Designing a minibinder against a bacterial OsmC family protein

The target is an OsmC family protein from bacteria, with the sequence: MKSRRDLKEIIESRVRLFKKKPEAAQYRPTVVTEWKGGLLNENKIRDHILLSDYPSPAGGDNKAPNPMEALLAALGSCVSAVYVEYAATLDMKLDSVTVELSGAIDLRGLFNVDPDVSPGFEKISYTVTIKTSEPKEKMDELISLAESHCPVSDSLKRVVAVDRKVNVEPTGSD

The starting binder has the sequence: NEELKEILEEMIDAAVEKAKNAEGLSFEQKSRITQTYLDVSDIYHSVDIGNMELAEKLLKKFLAQ

The two are predicted to dock like this:
Amino acid sequence: MKSRRDLKEIIESRVRLFKKKPEAAQYRPTVVTEWKGGLLNENKIRDHILLSDYPSPAGGDNKAPNPMEALLAALGSCVSAVYVEYAATLDMKLDSVTVELSGAIDLRGLFNVDPDVSPGFEKISYTVTIKTSEPKEKMDELISLAESHCPVSDSLKRVVAVDRKVNVEPTGSD
Amino acid sequence: NEELKEILEEMIDAAVEKAKNAEGLSFEQKSRITQTYLDVSDIYHSVDIGNMELAEKLLKKFLAQ
């Protein structure tokens, strides 16, 4: 595990590079999702695998969290990371960071029961709990920086263009 | 050193350009481009912060691929 000082040095090095050469900050992650039968999906991300499924009442086998739960996990992970990263740059020691998230979905949207019901989250809420001996005034600075620089949170709070293309390829007739 | 950093910056630039032009490439090709960007960036930042033991380890790993 990298120390807080090692993390700070890395972040500062990235800041220096991106100020000097903004194009070096262009990051293009990719994911492929492969359906494995039922509602089980395998998500390949470089050398990593992330599974998704659905719980039994929804017709899944409950082998992994569902995509709505995975969205909350991605948000919580990103919020935690920006707190840790900015604490490192401020020379602050955090003893723990816990992010508790919840959301509300009306499943009538997903299941096309009512066309006036949107399928997405109506609301997402999270609470960050930080254990630290740092003074509250320094914590206010940390909170301001962390809560304004989370990529996942920002992507949920504004309209992000989602372009799509669907290819229907015939299977072999034999 | 500064010469090594310049070379690594050029490799980062090349990986960024490949990612911009990756439309139509396979997932495996896009994945390798992203991984190269991350690997070269890791080496660069290790050099920039003066951790040459880590930089050498990462470079050897990168070149063995």

All structures and outcomes here are computed predictions, and none has been confirmed by experiment.

Q: The binder's Ile12, in its first helix, rests against the target's Ala24. Would an Ile12Leu candidate be predicted to bind better than the starting design?

A: Probably not; they come out about even. Leucine keeps the Ala24 contact, so these two similarly sized hydrophobic residues appear to do the same job. The starting design stays.

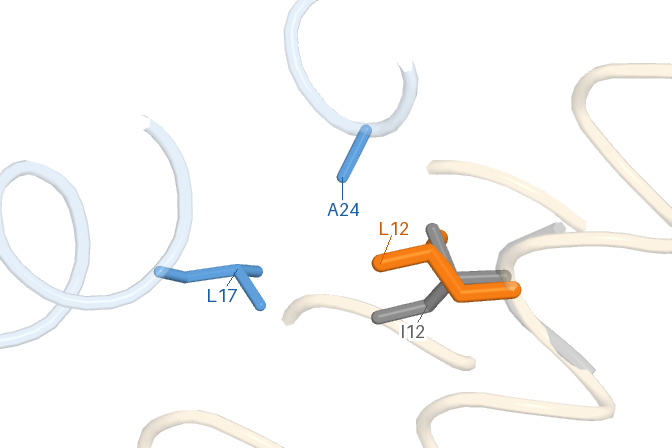
Ile12Leu is shown near the target's Leu17 and Ala24, with the old side chain in gray, the new one in orange and target residues in blue. The close-ups each come from a single predicted structure, whose polar contacts are dashed; only those that persist from model to model count as bonds in the text.

Q: The binder's Thr34, in the second helix, hydrogen-bonds to the backbone of the target's Arg28. Does Thr34Glu make the modelled binder stick better?

A: Yes, predicted binding improves. Glutamate gives up that bond but hydrogen-bonds to the target's Tyr27 and Thr30, including the Thr30 backbone, touches Pro29 and forms a salt bridge with Arg46. Its longer reach and negative charge seem to suit this cluster of polar groups. This candidate becomes the best design so far.

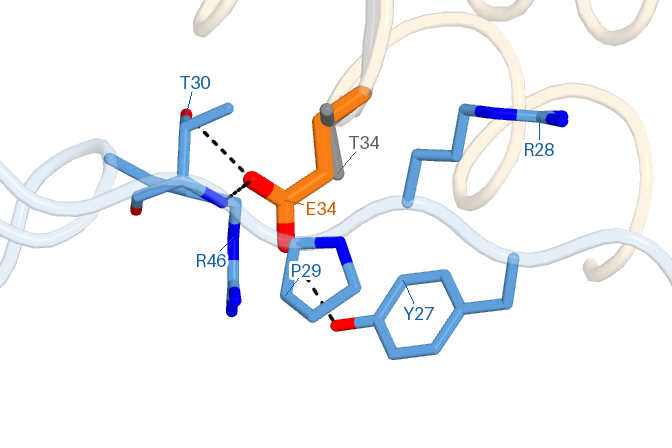
Thr34Glu is shown with the target's Tyr27, Arg28, Pro29, Thr30 and Arg46.

Q: Gln29, in the binder's second helix, has no lasting contact with the target. Is Gln29Glu a help, a hindrance or neither for predicted binding?

A: Neither, really. Glutamate finds no partner either, which probably explains the tie. The binder's Glu34 loses one hydrogen bond to the target's Thr30 without evident cost. Gln29 stays.

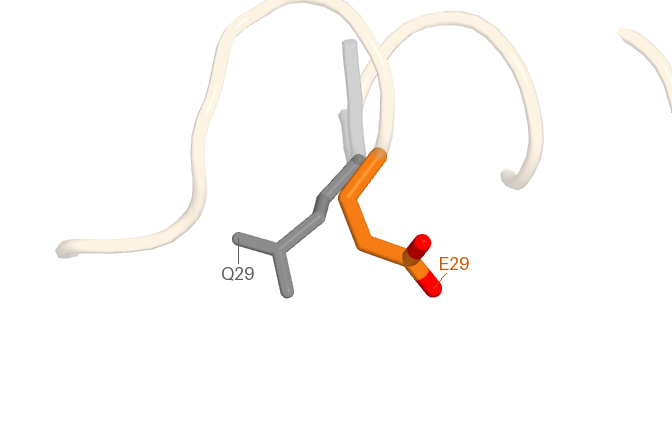
Gln29Glu is shown with no target residue close enough to draw.

Q: Gln35, in the binder's second helix, hydrogen-bonds to the target's Arg46. Could Gln35Arg cost the binder some of its predicted grip?

A: No, the modelled grip stays much as before. The new arginine lies against Arg46 without the hydrogen bond, suggesting that the bond is dispensable or that the new contact compensates. The substitution is not kept.

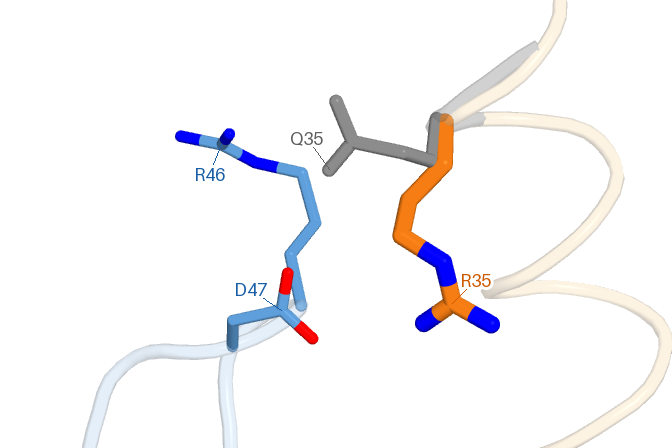
Gln35Arg is shown beside the target's Arg46 and Asp47.

Q: His45, in the binder's second helix, hydrogen-bonds to the target's Ser13 and Arg14 and touches Leu17. If a His45Lys candidate were built, would it be expected to beat the best design so far?

A: Probably not; it falls far short. Lysine loses all these contacts and touches only the target's Ile10. Histidine's compact ring can both donate and accept hydrogen bonds, which a flexible, positive chain probably cannot imitate beside Arg14. His45 stays.

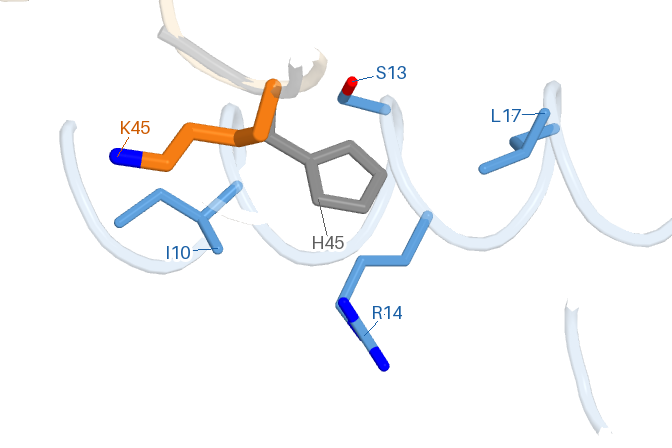
His45Lys is shown with the target's Ile10, Ser13, Arg14 and Leu17.

Q: Asp13, in the binder's first helix, forms a salt bridge with the target's Lys21. Does Asp13Leu improve the predicted hold on the target?

A: Yes, the modelled hold is stronger. Leucine gives up the salt bridge and settles against the target's Glu23 and Ala24. With positive Lys21 and negative Glu23 both nearby, an uncharged side chain may do better because it adds nonpolar contact and repels neither. Asp13Leu joins Thr34Glu in the best design so far.

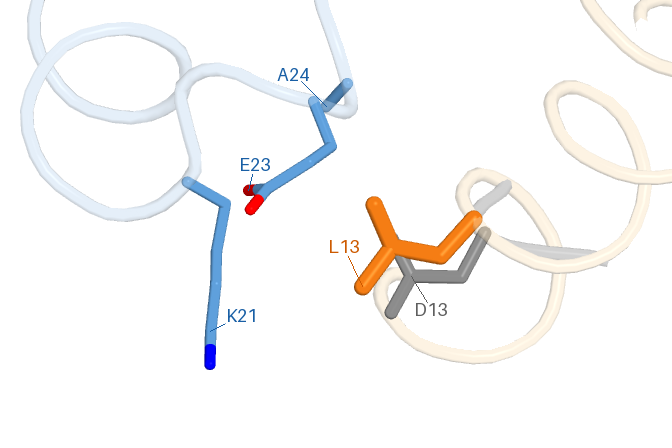
Asp13Leu is shown with the target's Lys21, Glu23 and Ala24.

Q: The binder's Glu34 now hydrogen-bonds to the target's Tyr27 and the Thr30 backbone, and touches Pro29 and Arg46. What is the predicted verdict on Glu34Arg: help, hindrance or neither?

A: A large hindrance. Arginine keeps only a contact with Tyr27. Elsewhere, the binder's Ala19 and Tyr37 lose contact with the target's Arg28 and Tyr27, respectively, and His45 loses its bond to the target's Arg14. A bulky positive group near Arg46, unable to accept hydrogen bonds, probably unsettles the wider interface. Glu34 stays.

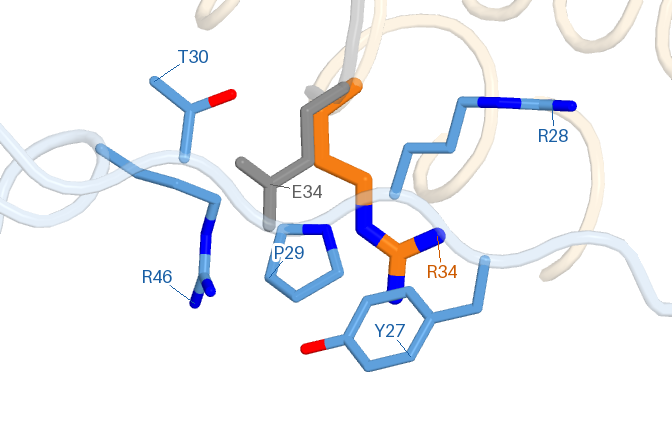
Glu34Arg is shown with the target's Tyr27, Arg28, Pro29, Thr30 and Arg46.

Q: Leu38, in the binder's second helix, leans on the target's Arg46. Could Leu38Val weaken the modelled grip?

A: Yes, the predicted grip loosens. Valine only grazes Arg46, and although the binder's Gln35 gains contact with that residue, His45 loses its bond to the target's Arg14. Valine is probably too short to fill leucine's space, and it is also less suited to a helix. Leu38 stays.

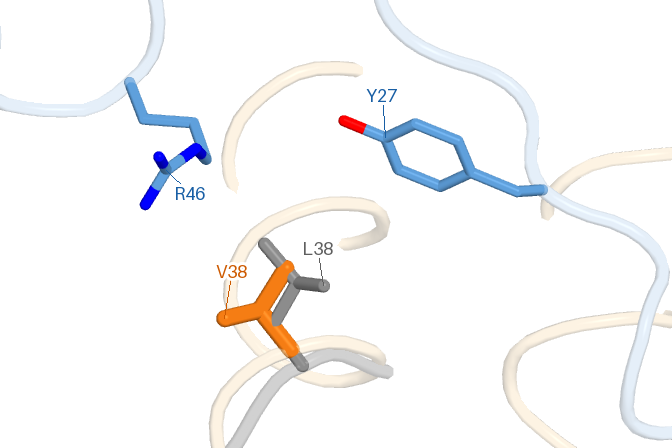
Leu38Val is shown near the target's Tyr27 and Arg46.

Q: Leu54, in the binder's third helix, touches the target's Arg5. Would a Leu54Lys candidate be expected to outdo the best design so far?

A: Probably not; the two are roughly level. Lysine loses the Arg5 contact and sits near the like charge of the target's Lys2, while the binder's Ile49 parts from the target's Ile10. These changes look unfavorable, so the contacts do not explain the tie. Leu54 stays.

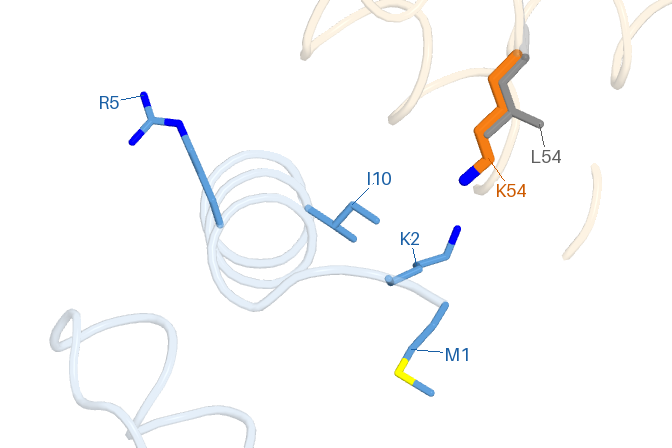
Leu54Lys is shown with the target's Met1, Lys2, Arg5 and Ile10.

Q: Ser31, in the binder's second helix, only brushes the target's Thr30 and Arg46. Does Ser31Trp make for better predicted binding?

A: No, it makes predicted binding worse. Tryptophan does lie against Arg46, and the contacts show no clear cause for the decline. Its large ring may crowd the area where the binder's Glu34 engages the target. Ser31 stays.

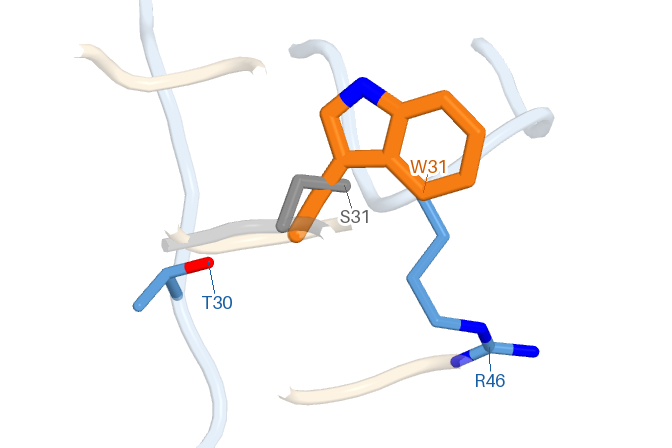
Ser31Trp is shown beside the target's Thr30 and Arg46.

Q: The binder's Glu34 bonds to the target's Tyr27 and the Thr30 backbone while touching Pro29 and Arg46. Would Glu34Leu help predicted binding, hinder it or do neither?

A: It is a hindrance. Leucine still touches Tyr27 and Arg46, but loses Pro29 and both hydrogen bonds. Taken with threonine and arginine, this suggests that the site rewards a long, negative hydrogen-bond acceptor, and that filling the space is not enough. Glu34 stays.

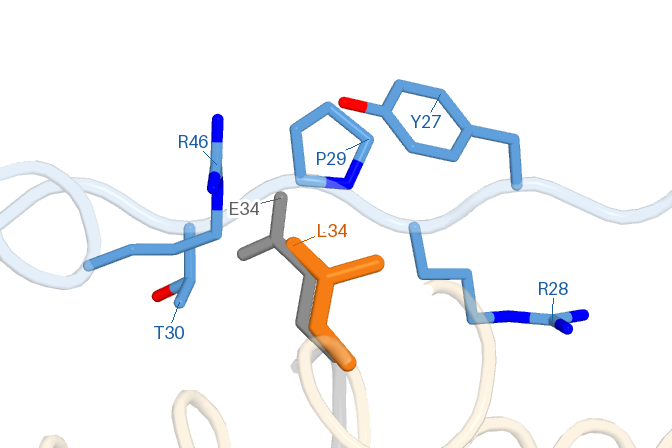
Glu34Leu is shown with the target's Tyr27, Arg28, Pro29, Thr30 and Arg46.

Q: Lys20, in the binder's first helix, runs alongside the target's Arg28. Might Lys20Phe cost some grip in the prediction?

A: Yes, the modelled grip loosens sharply. Phenylalanine still touches Arg28, and the one contact lost is the distant bond from the binder's His45 to the target's Arg14. The local contacts do not explain so large a drop, though a rigid ring might shift how the binder sits. Lys20 stays.

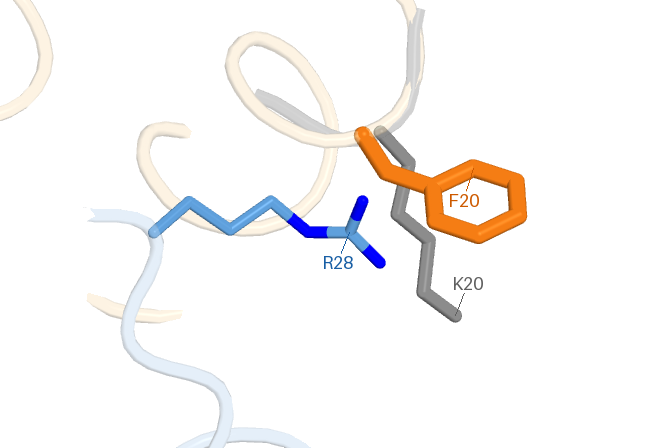
Lys20Phe is shown next to the target's Arg28.

Q: The binder's Leu38 rests on the target's Arg46. Assuming a Leu38Tyr candidate were made, would its predicted binding surpass that of the best design so far?

A: Probably not; it falls short. Tyrosine keeps the Arg46 contact and adds a hydrogen bond to the target's Tyr27, but the binder's Ile49 loses touch with the target's Ile10. Since both the smaller valine and the larger tyrosine do worse, leucine's size and shape seem the best fit of the three, and it stays.

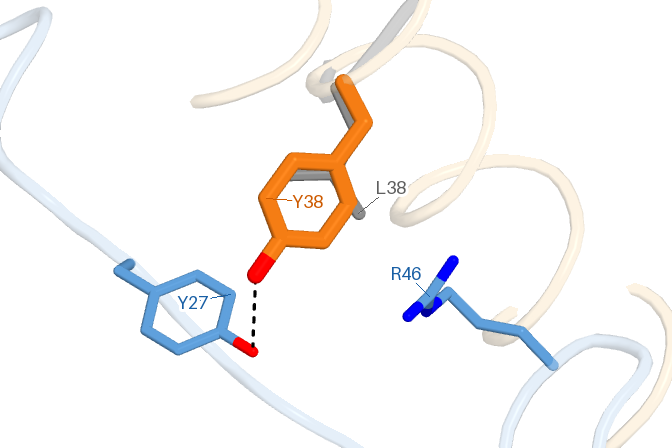
Leu38Tyr is shown with the target's Tyr27 and Arg46.

Q: Lys57, in the binder's third helix, makes only glancing contact with the target's Met1. Does Lys57Leu help the modelled binder stick?

A: No, predicted binding stays roughly where it was. Leucine makes no consistent target contact, so apparently little is lost and nothing gained. The substitution is not kept.

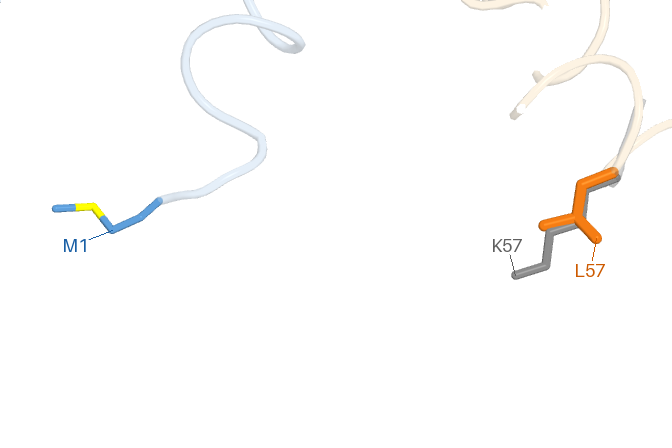
Lys57Leu is shown near the target's Met1.

Q: Ser41, in the binder's second helix, is just within reach of the target's Arg14. Is Ser41Asp predicted to be a help, a hindrance or neither?

A: A severe hindrance. Aspartate forms a salt bridge with Arg14, while the binder's His45 loses its hydrogen bond to that same arginine. Aspartate may draw Arg14 away, or be costly to bury here. The lost bond is unlikely to be the whole explanation, since it also disappears with the milder Leu38Val. Ser41 stays.

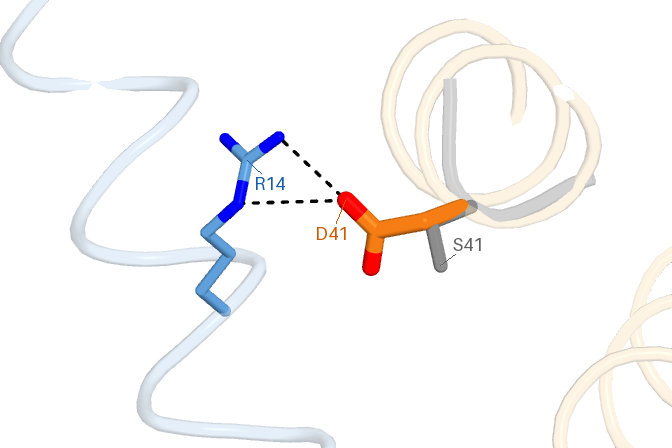
Ser41Asp is shown beside the target's Arg14.

Q: Phe27, in the binder's second helix, spans the target's Thr30, Val31, Val32 and Lys44. Could Phe27Leu reduce the predicted grip?

A: Yes, the modelled grip slackens. Leucine reaches only Val32. This patch, largely made of target strands, probably needs the breadth of an aromatic ring to cover it. Phe27 stays.

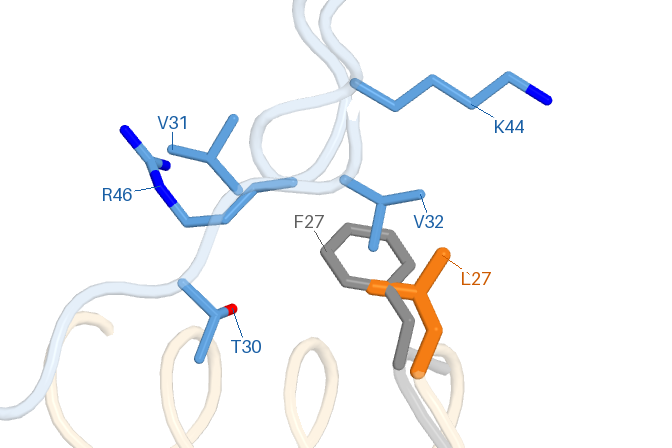
Phe27Leu is shown with the target's Thr30, Val31, Val32, Lys44 and Arg46.

Q: The binder's Lys57 scarcely reaches the target's Met1. Would a Lys57Glu candidate be expected to bind better than the best design so far?

A: Most likely, yes. Glutamate forms a salt bridge with the target's Arg4. The binder's Asn51 also gains a hydrogen bond to the Arg4 backbone, and Leu54 comes into contact with that residue. Because leucine at position 57 made no real difference, the gain probably comes from adding a negative charge more than from removing a positive one. Lys57Glu is carried forward.

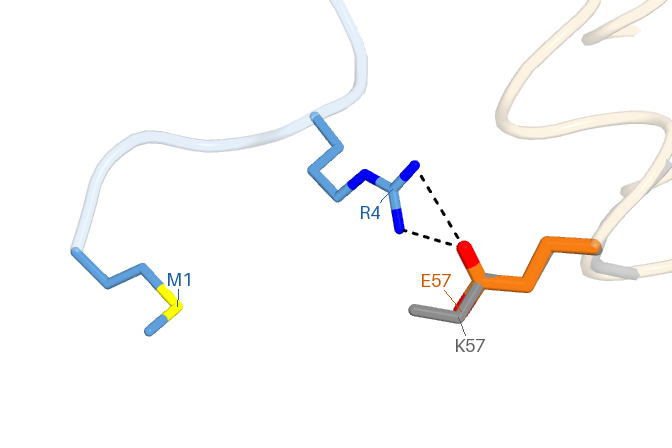
Lys57Glu is shown with the target's Met1 and Arg4.

Q: The binder's Leu13 sits against the target's Glu23 and Ala24. Does Leu13Lys strengthen predicted binding?

A: No, it makes predicted binding far worse. Lysine forms a salt bridge with Glu23, but loses Ala24 and lies close to the positive charge of the target's Lys21. Aspartate and lysine each make a salt bridge here and each trails leucine, suggesting that this mixed-charge patch prefers a nonpolar partner. Leu13 stays.

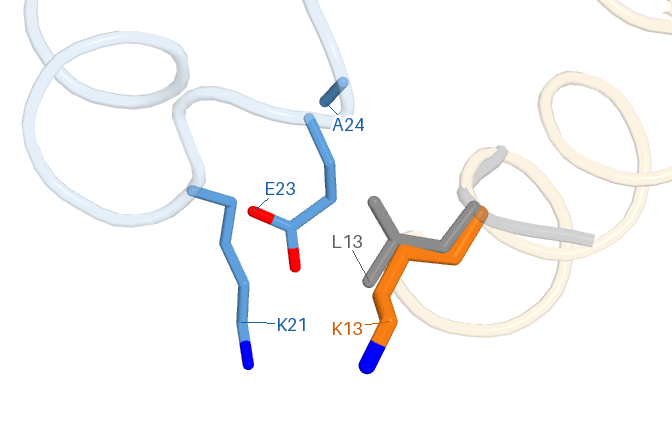
Leu13Lys is shown with the target's Lys21, Glu23 and Ala24.

The best design overall carries Asp13Leu/Thr34Glu/Lys57Glu. It has a confidently modelled interface and is predicted to bind far better than the starting design. Its sequence is: NEELKEILEEMILAAVEKAKNAEGLSFEQKSRIEQTYLDVSDIYHSVDIGNMELAEELLKKFLAQ

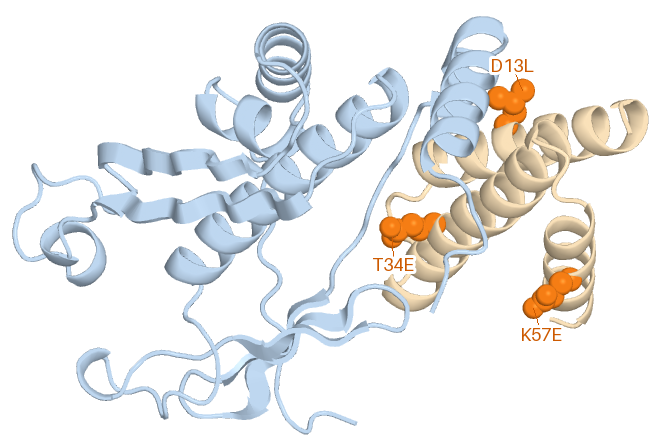
The final complex is shown with the target in pale blue, the binder in pale orange and the side chains changed by Asp13Leu/Thr34Glu/Lys57Glu as orange spheres.

The predictions favor a binder whose second helix carries most of the interface. They call for a broad aromatic ring at binder position 27, over the target's Thr30 to Val32 and Lys44, and glutamate at 34, among the target's Tyr27, Thr30 and Arg46. A medium-sized leucine at 38 suits the target's Arg46, and histidine at 45 suits its Ser13, Arg14 and Leu17. On the binder's other helices, they favor nonpolar leucine at 13 beside the target's Ala24, lysine over phenylalanine at 20, and a negative charge at 57 facing the target's Arg4. Binder positions 12, 29, 35 and 54 tolerate the substitutions tried without gaining from them.

The predictions argue against either charge at binder position 13, arginine or leucine at 34, lysine at 45, a smaller side chain at 27, and valine or tyrosine at 38. They also favor keeping the small serines at 31 and 41 over tryptophan and aspartate, respectively. A new salt bridge alone is a poor guide on this target: it accompanies predicted gains at 34 and 57, but large predicted losses at 13 and 41, where existing contacts are given up.